Target, a protein containing DUF497: MGILGVRYFMPIEFDAVKNAINVAKHGVDFKVVDAFEWDTAVVVEDTRREYGETRLIALGYIGDRLHVLAFTIRDGNIRPISLRKANSREIRRYAEA

Starting binder, an antibody Fv: VH: QVQLVQSGAEVKKPGASVKVSCKASGYTRTILFMNWMRQAPGQGLEWMGWINEIIGEPKYADKFQGRVTFTLDTSISTAYMELSRLRSDDTAVYYCARKRPRYFALAYWGQGTLVTVSS VL: DVVMTQSPLSLPVTLGQPASISCRSSQSLLDSRGNSLLHWYLQKPGQSPQLLIYKASNRASGVPDRFSGSGSGTDFTLKISRVEAEDVGVYYCMQSLQYPLTFGQGTKLEIK

Folding the sequences together gives this model.
């Protein structure tokens, strides 16, 4: 069956303003999270700050490129906070995972 | 390093249900998904399906659809596989396993849980 | 479903001699990034499977260098340059390109 059906089941909802900010900062549209490869991702809790809600950081592939997705889960939806291509340190972290 | 420890062996009668647990230990902050396999005596390995903490909705191999349920208790880092309406040909060792992300392969395996179904 | 076919199914080997196991898939295991998503496992008697080779040719952490994997597409080979007593068990190939994950039938390696 379709590749999308294997790799993603949970709906994605995002704030249009947050998406516009992410496109301006990183050149990446949140819509591409639909193609995020969860089964080979490294996902950790984001404890860098106290956010008032649980935030998660996923390091995983979209197409041929490793990405860093900061997100939360609310009401059964993945809610992206930021999405960007991984840098060299993050690529090394993924390789060591 | 992730380590997977499964519940102990079980003996069941046909028609009963069994619930096998798989507790992940080591670095428990990582959110991973869990695969389930089984292996009948003297036979090869068979994938039963998977569940992912992020996705939440499990995927079952067609053969087991309607008889198997995967659940997670994230508070104790434990995955569960429940198989209902057991038959004698469900006698097998049941394994949980997780991919190591960069390997794209099941690198972490539980020790296995023997379930024996006999009248 | 991707069918994985191993040969031989039984492999008696003299201690210290080389061994070779073949795995063939019913379709290409090459992903869009150029990886062959074919992996090799050893299941020692009474134990769970342990990963030996990932992505056709890469040794997993802690695996001795006498184990090597090769091949691409649909044809893959696991080689042991010098069989040791601890290598006894059943070897499986497995593909992770698509679900359901599927395994070969297994190759039982025994010391003569």
């Amino acid at each position: 069956m379709g590749i999308l059906g294997v790799r993603y089941f949970m709906p994605i909802e995002f704030d249009a303003v947050k998406n516009a900010i992410n496109v301006a900062k990183h050149g990446v549209d949140f819509k591409v999270v639909d193609a995020f490869e969860w089964d080979t991702a490294v996902v950790v809790e984001d404890t860098r700050r106290e956010y008032g809600e649980t935030r998660l950081i996923a390091l995983g592939y979209i197409g041929d490129r490793l990405h860093v997705l900061a997100f939360t889960i609310r009401d059964g939806n993945i809610r992206p906070i930021s999405l960007r291509k991984a840098n060299s340190r993050e690529i090394r972290r993924y390789a060591e995972a | 390093q992730v380590q997977l420890v499964q519940s102990g062996a079980e003996v069941k009668k046909p028609g009963a249900s069994v619930k096998v647990s798989c507790k992940a230990s080591g670095y428990t902050r990582t959110i991973l998904f869990m695969n389930w396999m089984r292996q009948a005596p003297g036979q090869g390995l068979e994938w039963m399906g998977w569940i992912n903490e992020i996705i939440g909705e499990p995927k079952y191999a067609d053969k087991f659809q309607g008889r198997v349920t995967f659940t997670l208790d994230t508070s104790i880092s434990t995955a569960y596989m429940e198989l209902s309406r057991l038959r004698s040909d469900d006698t097998a060792v049941y394994y949980c396993a997780r991919k190591r992300p960069r390997y794209f392969a099941l690198a972490y395996w539980g020790q296995g849980t023997l379930v024996t179904v006999s009248s | 479903d991707v069918v994985m076919t191993q040969s031989p199914l039984s492999l008696p080997v003299t201690l210290g001699q080389p061994a070779s196991i073949s795995c063939r898939s019913s379709q290409s295991l090459l992903d869009s990034r150029g990886n062959s998503l074919l992996h090799w496992y050893l299941q020692k008697p009474g134990q769970s499977p342990q990963l030996l080779i990932y992505k056709a040719s890469n040794r997993a952490s802690g695996v001795p260098d006498r184990f090597s994997g090769s091949g691409s597409g649909t044809d893959f080979t696991l080689k042991i340059s010098r069989v040791e007593a601890e290598d006894v068990g059943v070897y499986y190939c497995m593909q992770s390109l698509q679900y359901p994950l599927t395994f070969g039938q297994g190759t039982k390696l025994e010391i003569k």

The site on the target spans a helical stretch around Phe9, a loop carrying Glu37, Trp38 and Asp39, hydrophobic strand residues such as Val42, Val43 and Phe71, and the C-terminal end from Tyr94 to Ala97.

Binder residues are marked HC (heavy chain) or LC (light chain) and numbered sequentially along each chain; unmarked residues belong to the target. Each variant is compared with the baseline, the best design so far. All structures and binding effects here are predicted by computation, not measured.

## HC Lys59 to Leu

HC Lys59, in CDR-H2, rests against the target's Phe9. What happens with an uncharged leucine there?

Result: Predicted binding is about the same, and the starting design remains the baseline. The leucine touches Val6 instead, apparently trading one hydrophobic contact for a comparable one.

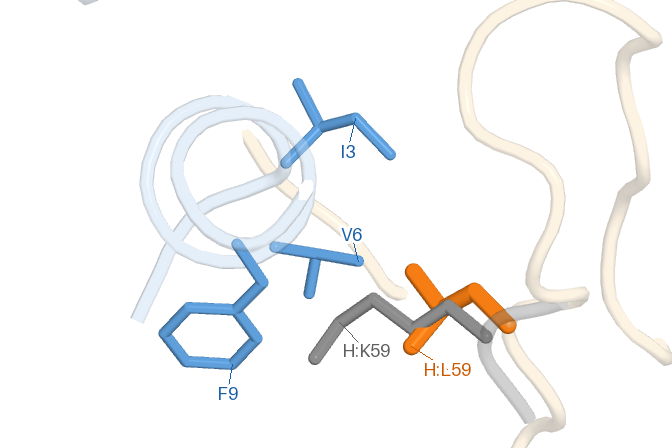
HC Lys59 to Leu, with the old side chain in gray, the new one in orange, and target Ile3, Val6 and Phe9 in blue. The close-ups each come from a single predicted structure, whose polar contacts are dashed; a bond that most other predictions lack is treated as absent in the text.

## HC Ile55 to Met

HC Ile55, in the same loop, also lies against Phe9. How does a more flexible methionine fare?

Result: There is no clear predicted change, so the edit is dropped. Methionine keeps Phe9 and reaches Trp38, but HC Ile54 loses Ile73, which may cancel any benefit.

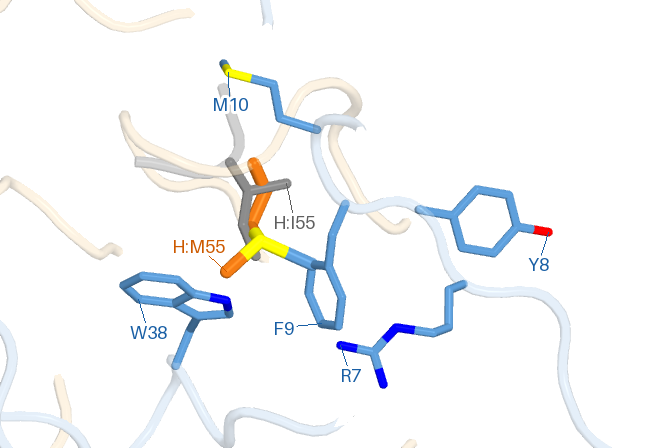
HC Ile55 to Met, near target Phe9, Met10 and Trp38.

## LC Tyr99 to Pro

In CDR-L3, LC Tyr99 hydrogen-bonds to Asp39. What does proline do in its place?

Result: It causes a large predicted loss, and the baseline stands. The binder can no longer be placed reliably on the target. Proline cannot donate a hydrogen bond and may also distort the loop.

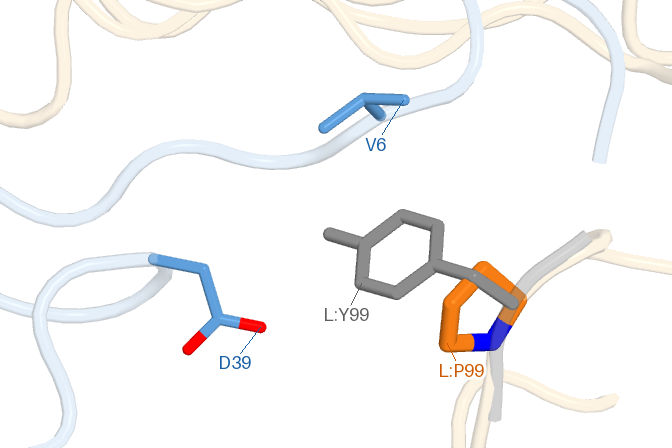
LC Tyr99 to Pro, with target Val6 and Asp39.

## HC Glu57 to Lys

HC Glu57, in CDR-H2, only grazes Phe9. Does reversing its charge with lysine matter?

Result: A predicted gain makes this variant the new baseline. Lysine also just grazes Phe9, while HC Ile55 picks up Met10. These contacts explain little, though a positive charge may suit a site with several acidic residues.

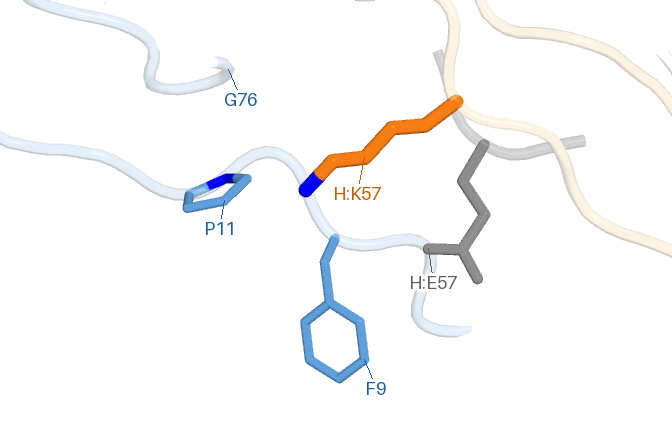
HC Glu57 to Lys, near target Phe9, Pro11 and Gly76.

## HC Lys59 to Pro

In this baseline, HC Lys59 has no consistent partner on the target. What follows from a rigid proline here?

Result: Predicted binding holds level, and lysine stays. Proline meets Tyr8, and HC Ile55 gains Tyr8 and Phe9. However, HC Asn52 and HC Ile54 lose Met10, and the latter also loses Ile73, so CDR-H2 seems merely to redistribute its contacts.

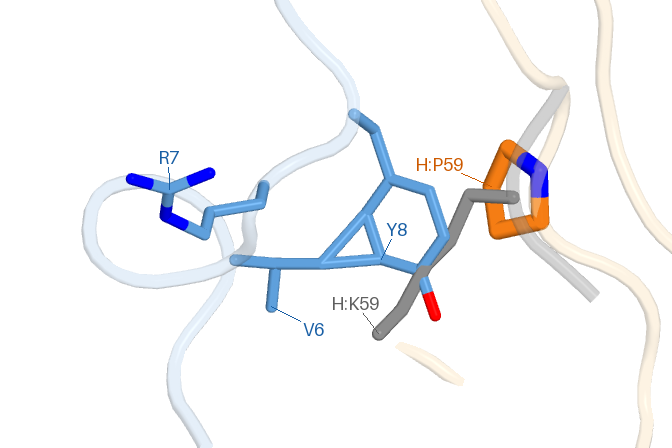
HC Lys59 to Pro, beside target Val6, Arg7 and Tyr8.

## HC Phe33 to Trp

HC Phe33, in CDR-H1, sits against Trp38 and Asp39. How does the larger ring system of tryptophan compare?

Result: The predicted loss is large, and the edit is discarded. No dependable binding arrangement emerges. The space beside this target loop is probably too tight for the extra bulk.

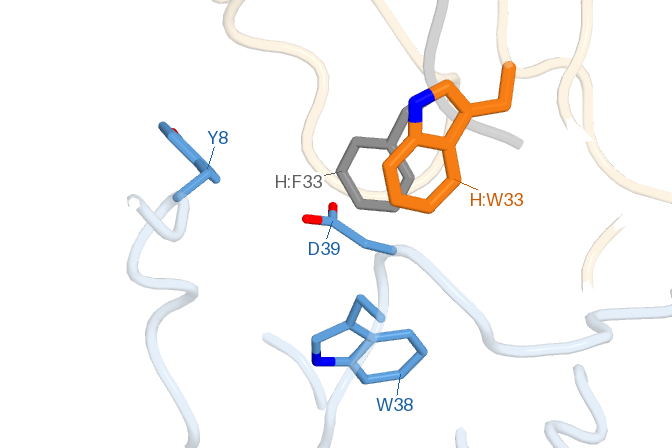
HC Phe33 to Trp, with target Tyr8, Trp38 and Asp39.

## HC Arg29 to Tyr

HC Arg29, in CDR-H1, touches Val44 and shares a backbone hydrogen bond with Glu45. What if it becomes tyrosine?

Result: The edit brings a predicted gain and joins the baseline. Tyrosine lies against Val42 and Ala97, and the backbone bond to Val43 passes from HC Ile31 to HC Thr30. HC Ile54 trades Met10 and Trp38 for Leu56, while HC Lys59 regains Phe9. The ring likely suits its small nonpolar partners, and resettling the loop along the target strand may also help.

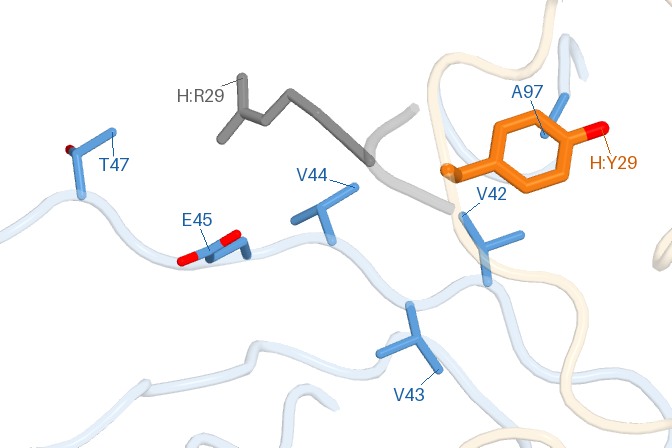
HC Arg29 to Tyr, near target Val42, Val44, Glu45 and Ala97.

## HC Asn52 to Phe

HC Asn52, in CDR-H2, makes only glancing contact with Phe9 and Met10. What comes of putting phenylalanine there?

Result: The prediction hardly moves, and asparagine stays. The ring reaches Met10, Trp38 and Ile78, and HC Lys57 hydrogen-bonds to the Phe9 backbone. Why these additions bring no benefit is unclear from the contacts.

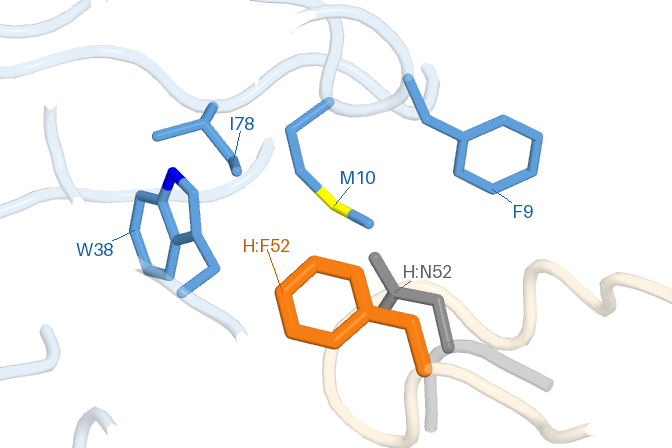
HC Asn52 to Phe, among target Phe9, Met10, Trp38 and Ile78.

## HC Phe33 to Tyr

HC Phe33 now touches Val6 as well as Trp38 and Asp39. What is the effect of tyrosine, which adds just a hydroxyl?

Result: A predicted loss leaves the baseline as it is. Tyrosine keeps Trp38 and Asp39 but not Val6, and HC Ile54 loses Leu56. Together with the tryptophan variant, this suggests a snug space sized for phenylalanine.

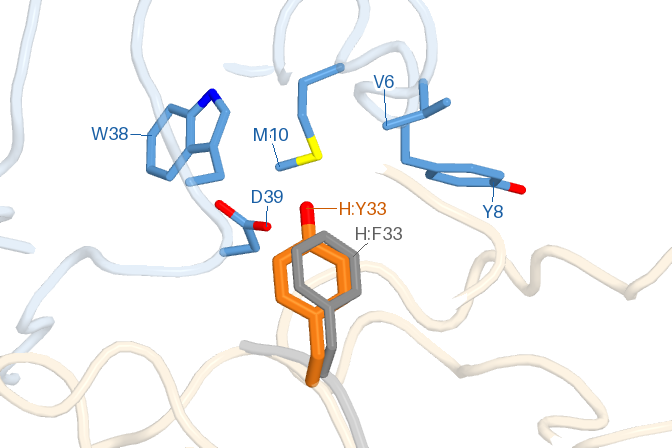
HC Phe33 to Tyr, with target Val6, Trp38 and Asp39.

## HC Pro101 to Ser

In CDR-H3, HC Pro101 nestles against Thr40, Val42 and Tyr94. How does a small, polar serine do?

Result: This variant shows a large predicted loss, with no reliable placement on the target, and is set aside. Proline probably supplies both a compact nonpolar surface and a constraint on the loop's shape.

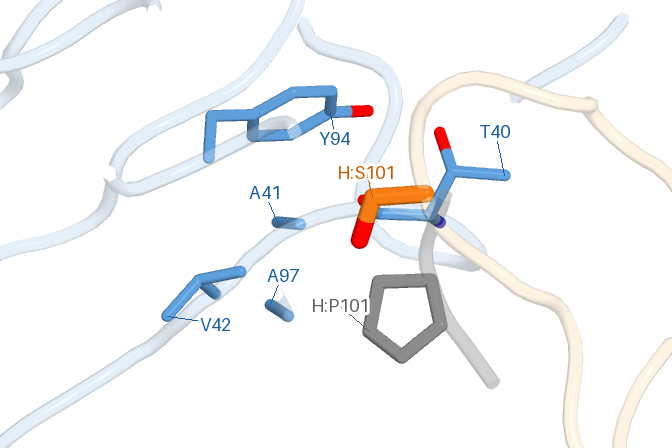
HC Pro101 to Ser, near target Thr40, Val42 and Tyr94.

## LC Arg33 to Thr

LC Arg33, in CDR-L1, forms a salt bridge with Glu37, touches Tyr61 and Asp64, and hydrogen-bonds to the Gly63 backbone. What changes with threonine?

Result: The outcome is a predicted loss, so arginine stays. Threonine makes no lasting contact, presumably being too short to reach, and has no charge to offer Glu37. Elsewhere, HC Pro101 gains Ala97 and HC Ile54 loses Leu56.

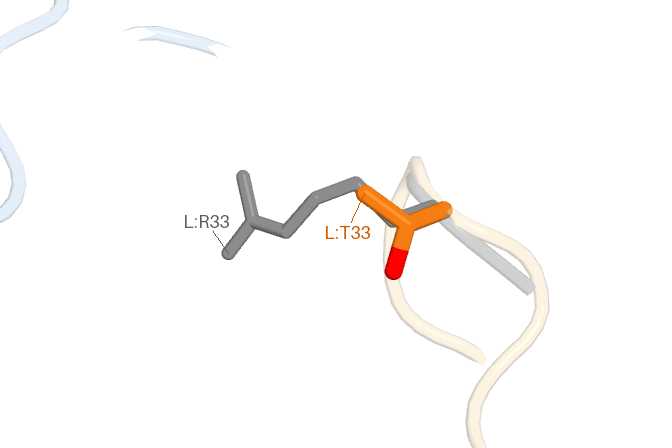
LC Arg33 to Thr, with the old binder overlaid on the new pose and no target residue near enough to draw.

## LC Tyr99 to Arg

LC Tyr99 now touches Val6 and Asp39, hydrogen-bonds to the latter, and shares a backbone bond with Met1. How does a positively charged arginine compare?

Result: A large predicted loss rules the edit out. Arginine forms a salt bridge with Asp39 but gives up Met1 and Val6, and the binder shifts. HC Phe33 and HC Trp50 move onto Tyr8, leaving Val6 and Phe9 respectively, and HC Lys59 also loses Phe9. Charge pairing apparently cannot replace the fit of tyrosine's ring and hydroxyl.

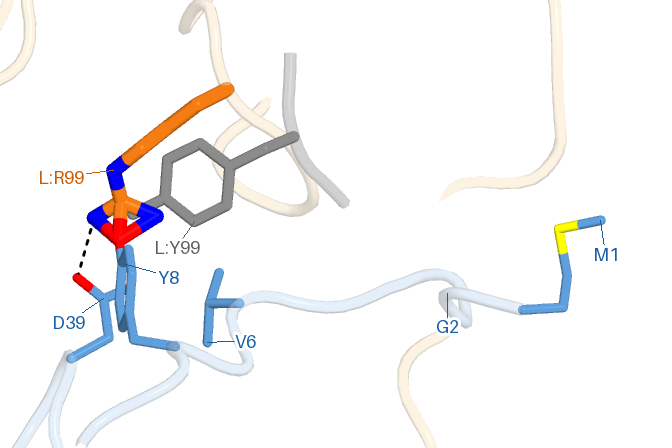
LC Tyr99 to Arg, with target Met1, Val6, Tyr8 and Asp39.

## LC Ser32 to Lys

LC Ser32, in CDR-L1, just brushes Asp64. What does lysine do near this acidic patch?

Result: Predicted binding is essentially unchanged, and serine stays. Lysine forms a salt bridge with Glu37 and touches Gly63, while HC Leu32 gains Val43 and HC Ile54 loses Leu56. The bridge may add little because LC Arg33 already pairs with Glu37.

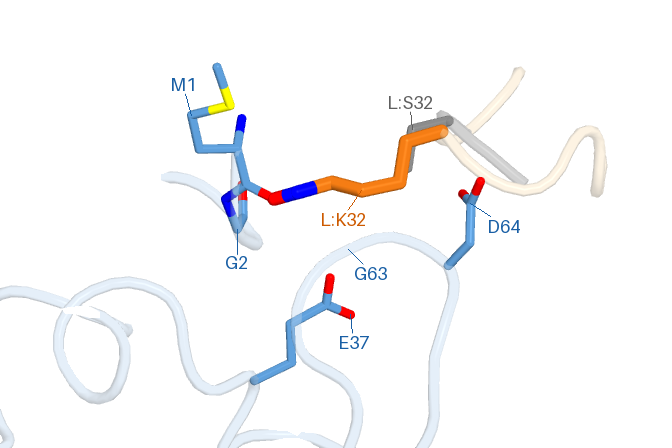
LC Ser32 to Lys, near target Glu37, Gly63 and Asp64.

## HC Lys59 to Leu, revisited

HC Lys59 lies against Phe9 in a baseline that now carries HC Lys57 and HC Tyr29. How does leucine fare in this setting?

Result: Again the prediction is level, and the edit is not kept. Leucine retains Phe9, and HC Leu32 gains Val43. The charge at this position seems to matter little.

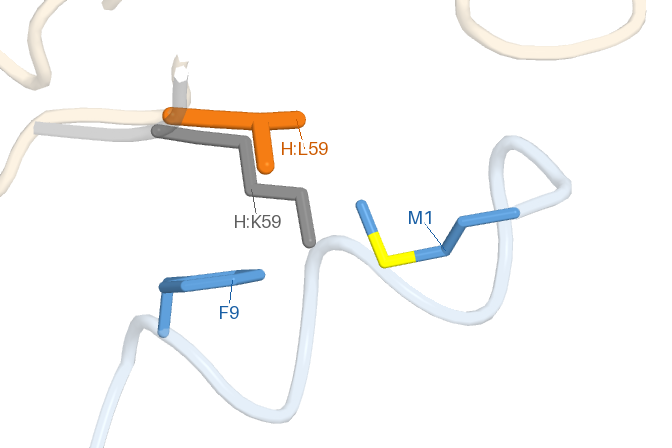
HC Lys59 to Leu, beside target Met1 and Phe9.

## HC Pro101 to Tyr

HC Pro101 still meets Thr40, Val42 and Tyr94. What happens when an aromatic tyrosine takes over?

Result: There is a large predicted loss, and proline stays. The modelled complex is too uncertain to assign contacts. Since small and bulky replacements both fare badly, proline's particular shape and rigidity are likely what count.

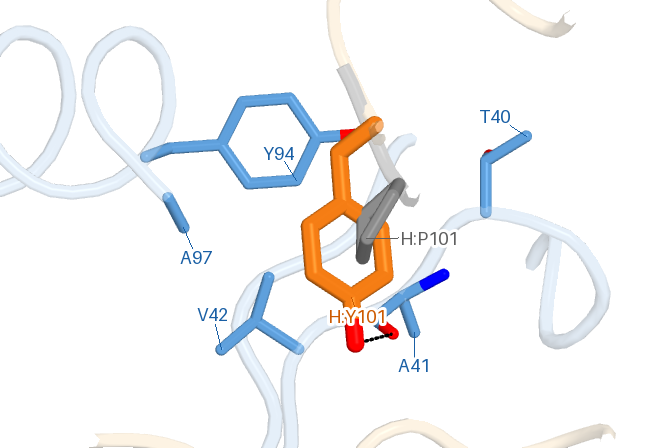
HC Pro101 to Tyr, with target Thr40, Val42 and Tyr94.

## HC Leu32 to Phe

HC Leu32, in CDR-H1, rests on Met10 and Trp38. What difference does a larger phenylalanine make?

Result: It yields a predicted gain and is carried forward. The ring keeps both partners and adds Ala41, Val43 and Phe71, although HC Ile54 loses Leu56. It appears to fill a hydrophobic pocket that leucine only partly occupies.

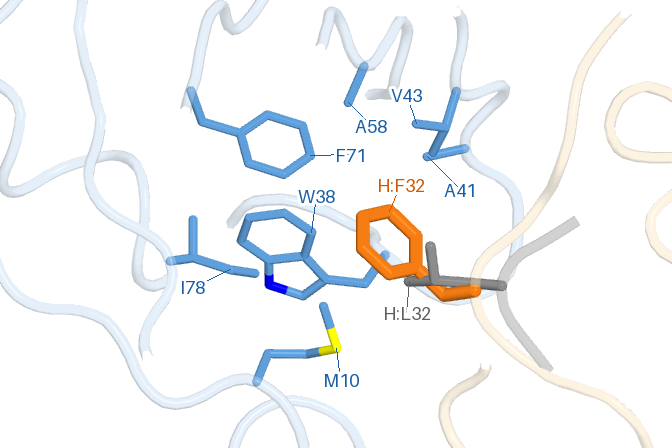
HC Leu32 to Phe, among target Met10, Trp38, Ala41, Val43 and Phe71.

## HC Lys99 to Met

HC Lys99, in CDR-H3, lies against Asp39 and forms a salt bridge with it. What about methionine, similar in shape but neutral?

Result: The predicted loss is large, and the baseline keeps lysine. The variant has no well-defined position on the target, which suggests that the charge pair helps anchor the interface.

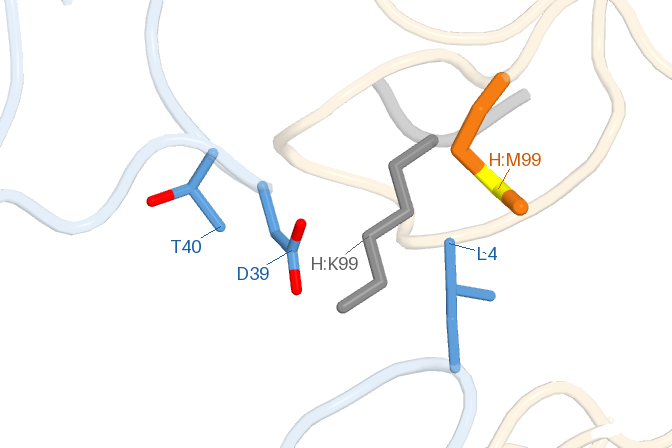
HC Lys99 to Met, near target Leu4, Asp39 and Thr40.

## What does this target want from a binder?

The best design combines HC Glu57 to Lys, HC Arg29 to Tyr and HC Leu32 to Phe. It shows a large predicted gain over the start, and its interface is modelled with moderate confidence.

Its sequence: VH: QVQLVQSGAEVKKPGASVKVSCKASGYTYTIFFMNWMRQAPGQGLEWMGWINEIIGKPKYADKFQGRVTFTLDTSISTAYMELSRLRSDDTAVYYCARKRPRYFALAYWGQGTLVTVSS VL: DVVMTQSPLSLPVTLGQPASISCRSSQSLLDSRGNSLLHWYLQKPGQSPQLLIYKASNRASGVPDRFSGSGSGTDFTLKISRVEAEDVGVYYCMQSLQYPLTFGQGTKLEIK

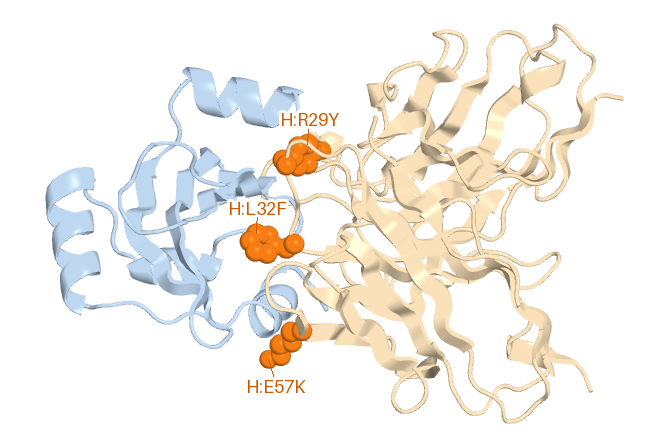
The whole complex, with the target in pale blue, the binder in pale orange, and the edited side chains HC Tyr29, HC Phe32 and HC Lys57 as orange spheres.

The predictions favor a close fit around the target's Asp39: a positive charge from HC Lys99, a hydrogen-bonding aromatic at LC Tyr99, and a plain phenyl ring at HC Phe33. Nearby, they favor the compact, rigid HC Pro101 against Val42 and Tyr94, and the long, positive LC Arg33 reaching Glu37.

Aromatic rings in CDR-H1 suit the target's nonpolar surfaces, with HC Phe32 among Trp38, Val43 and Phe71, and HC Tyr29 against Val42 and Ala97. Lysine is preferred to glutamate at HC position 57, for uncertain reasons. The replacements tried at HC positions 52, 55 and 59 and LC position 32 make little predicted difference, even when they add contacts.

The predictions argue against enlarging HC Phe33, replacing HC Pro101, neutralizing HC Lys99, shortening LC Arg33, or giving up LC Tyr99, even in exchange for a salt bridge.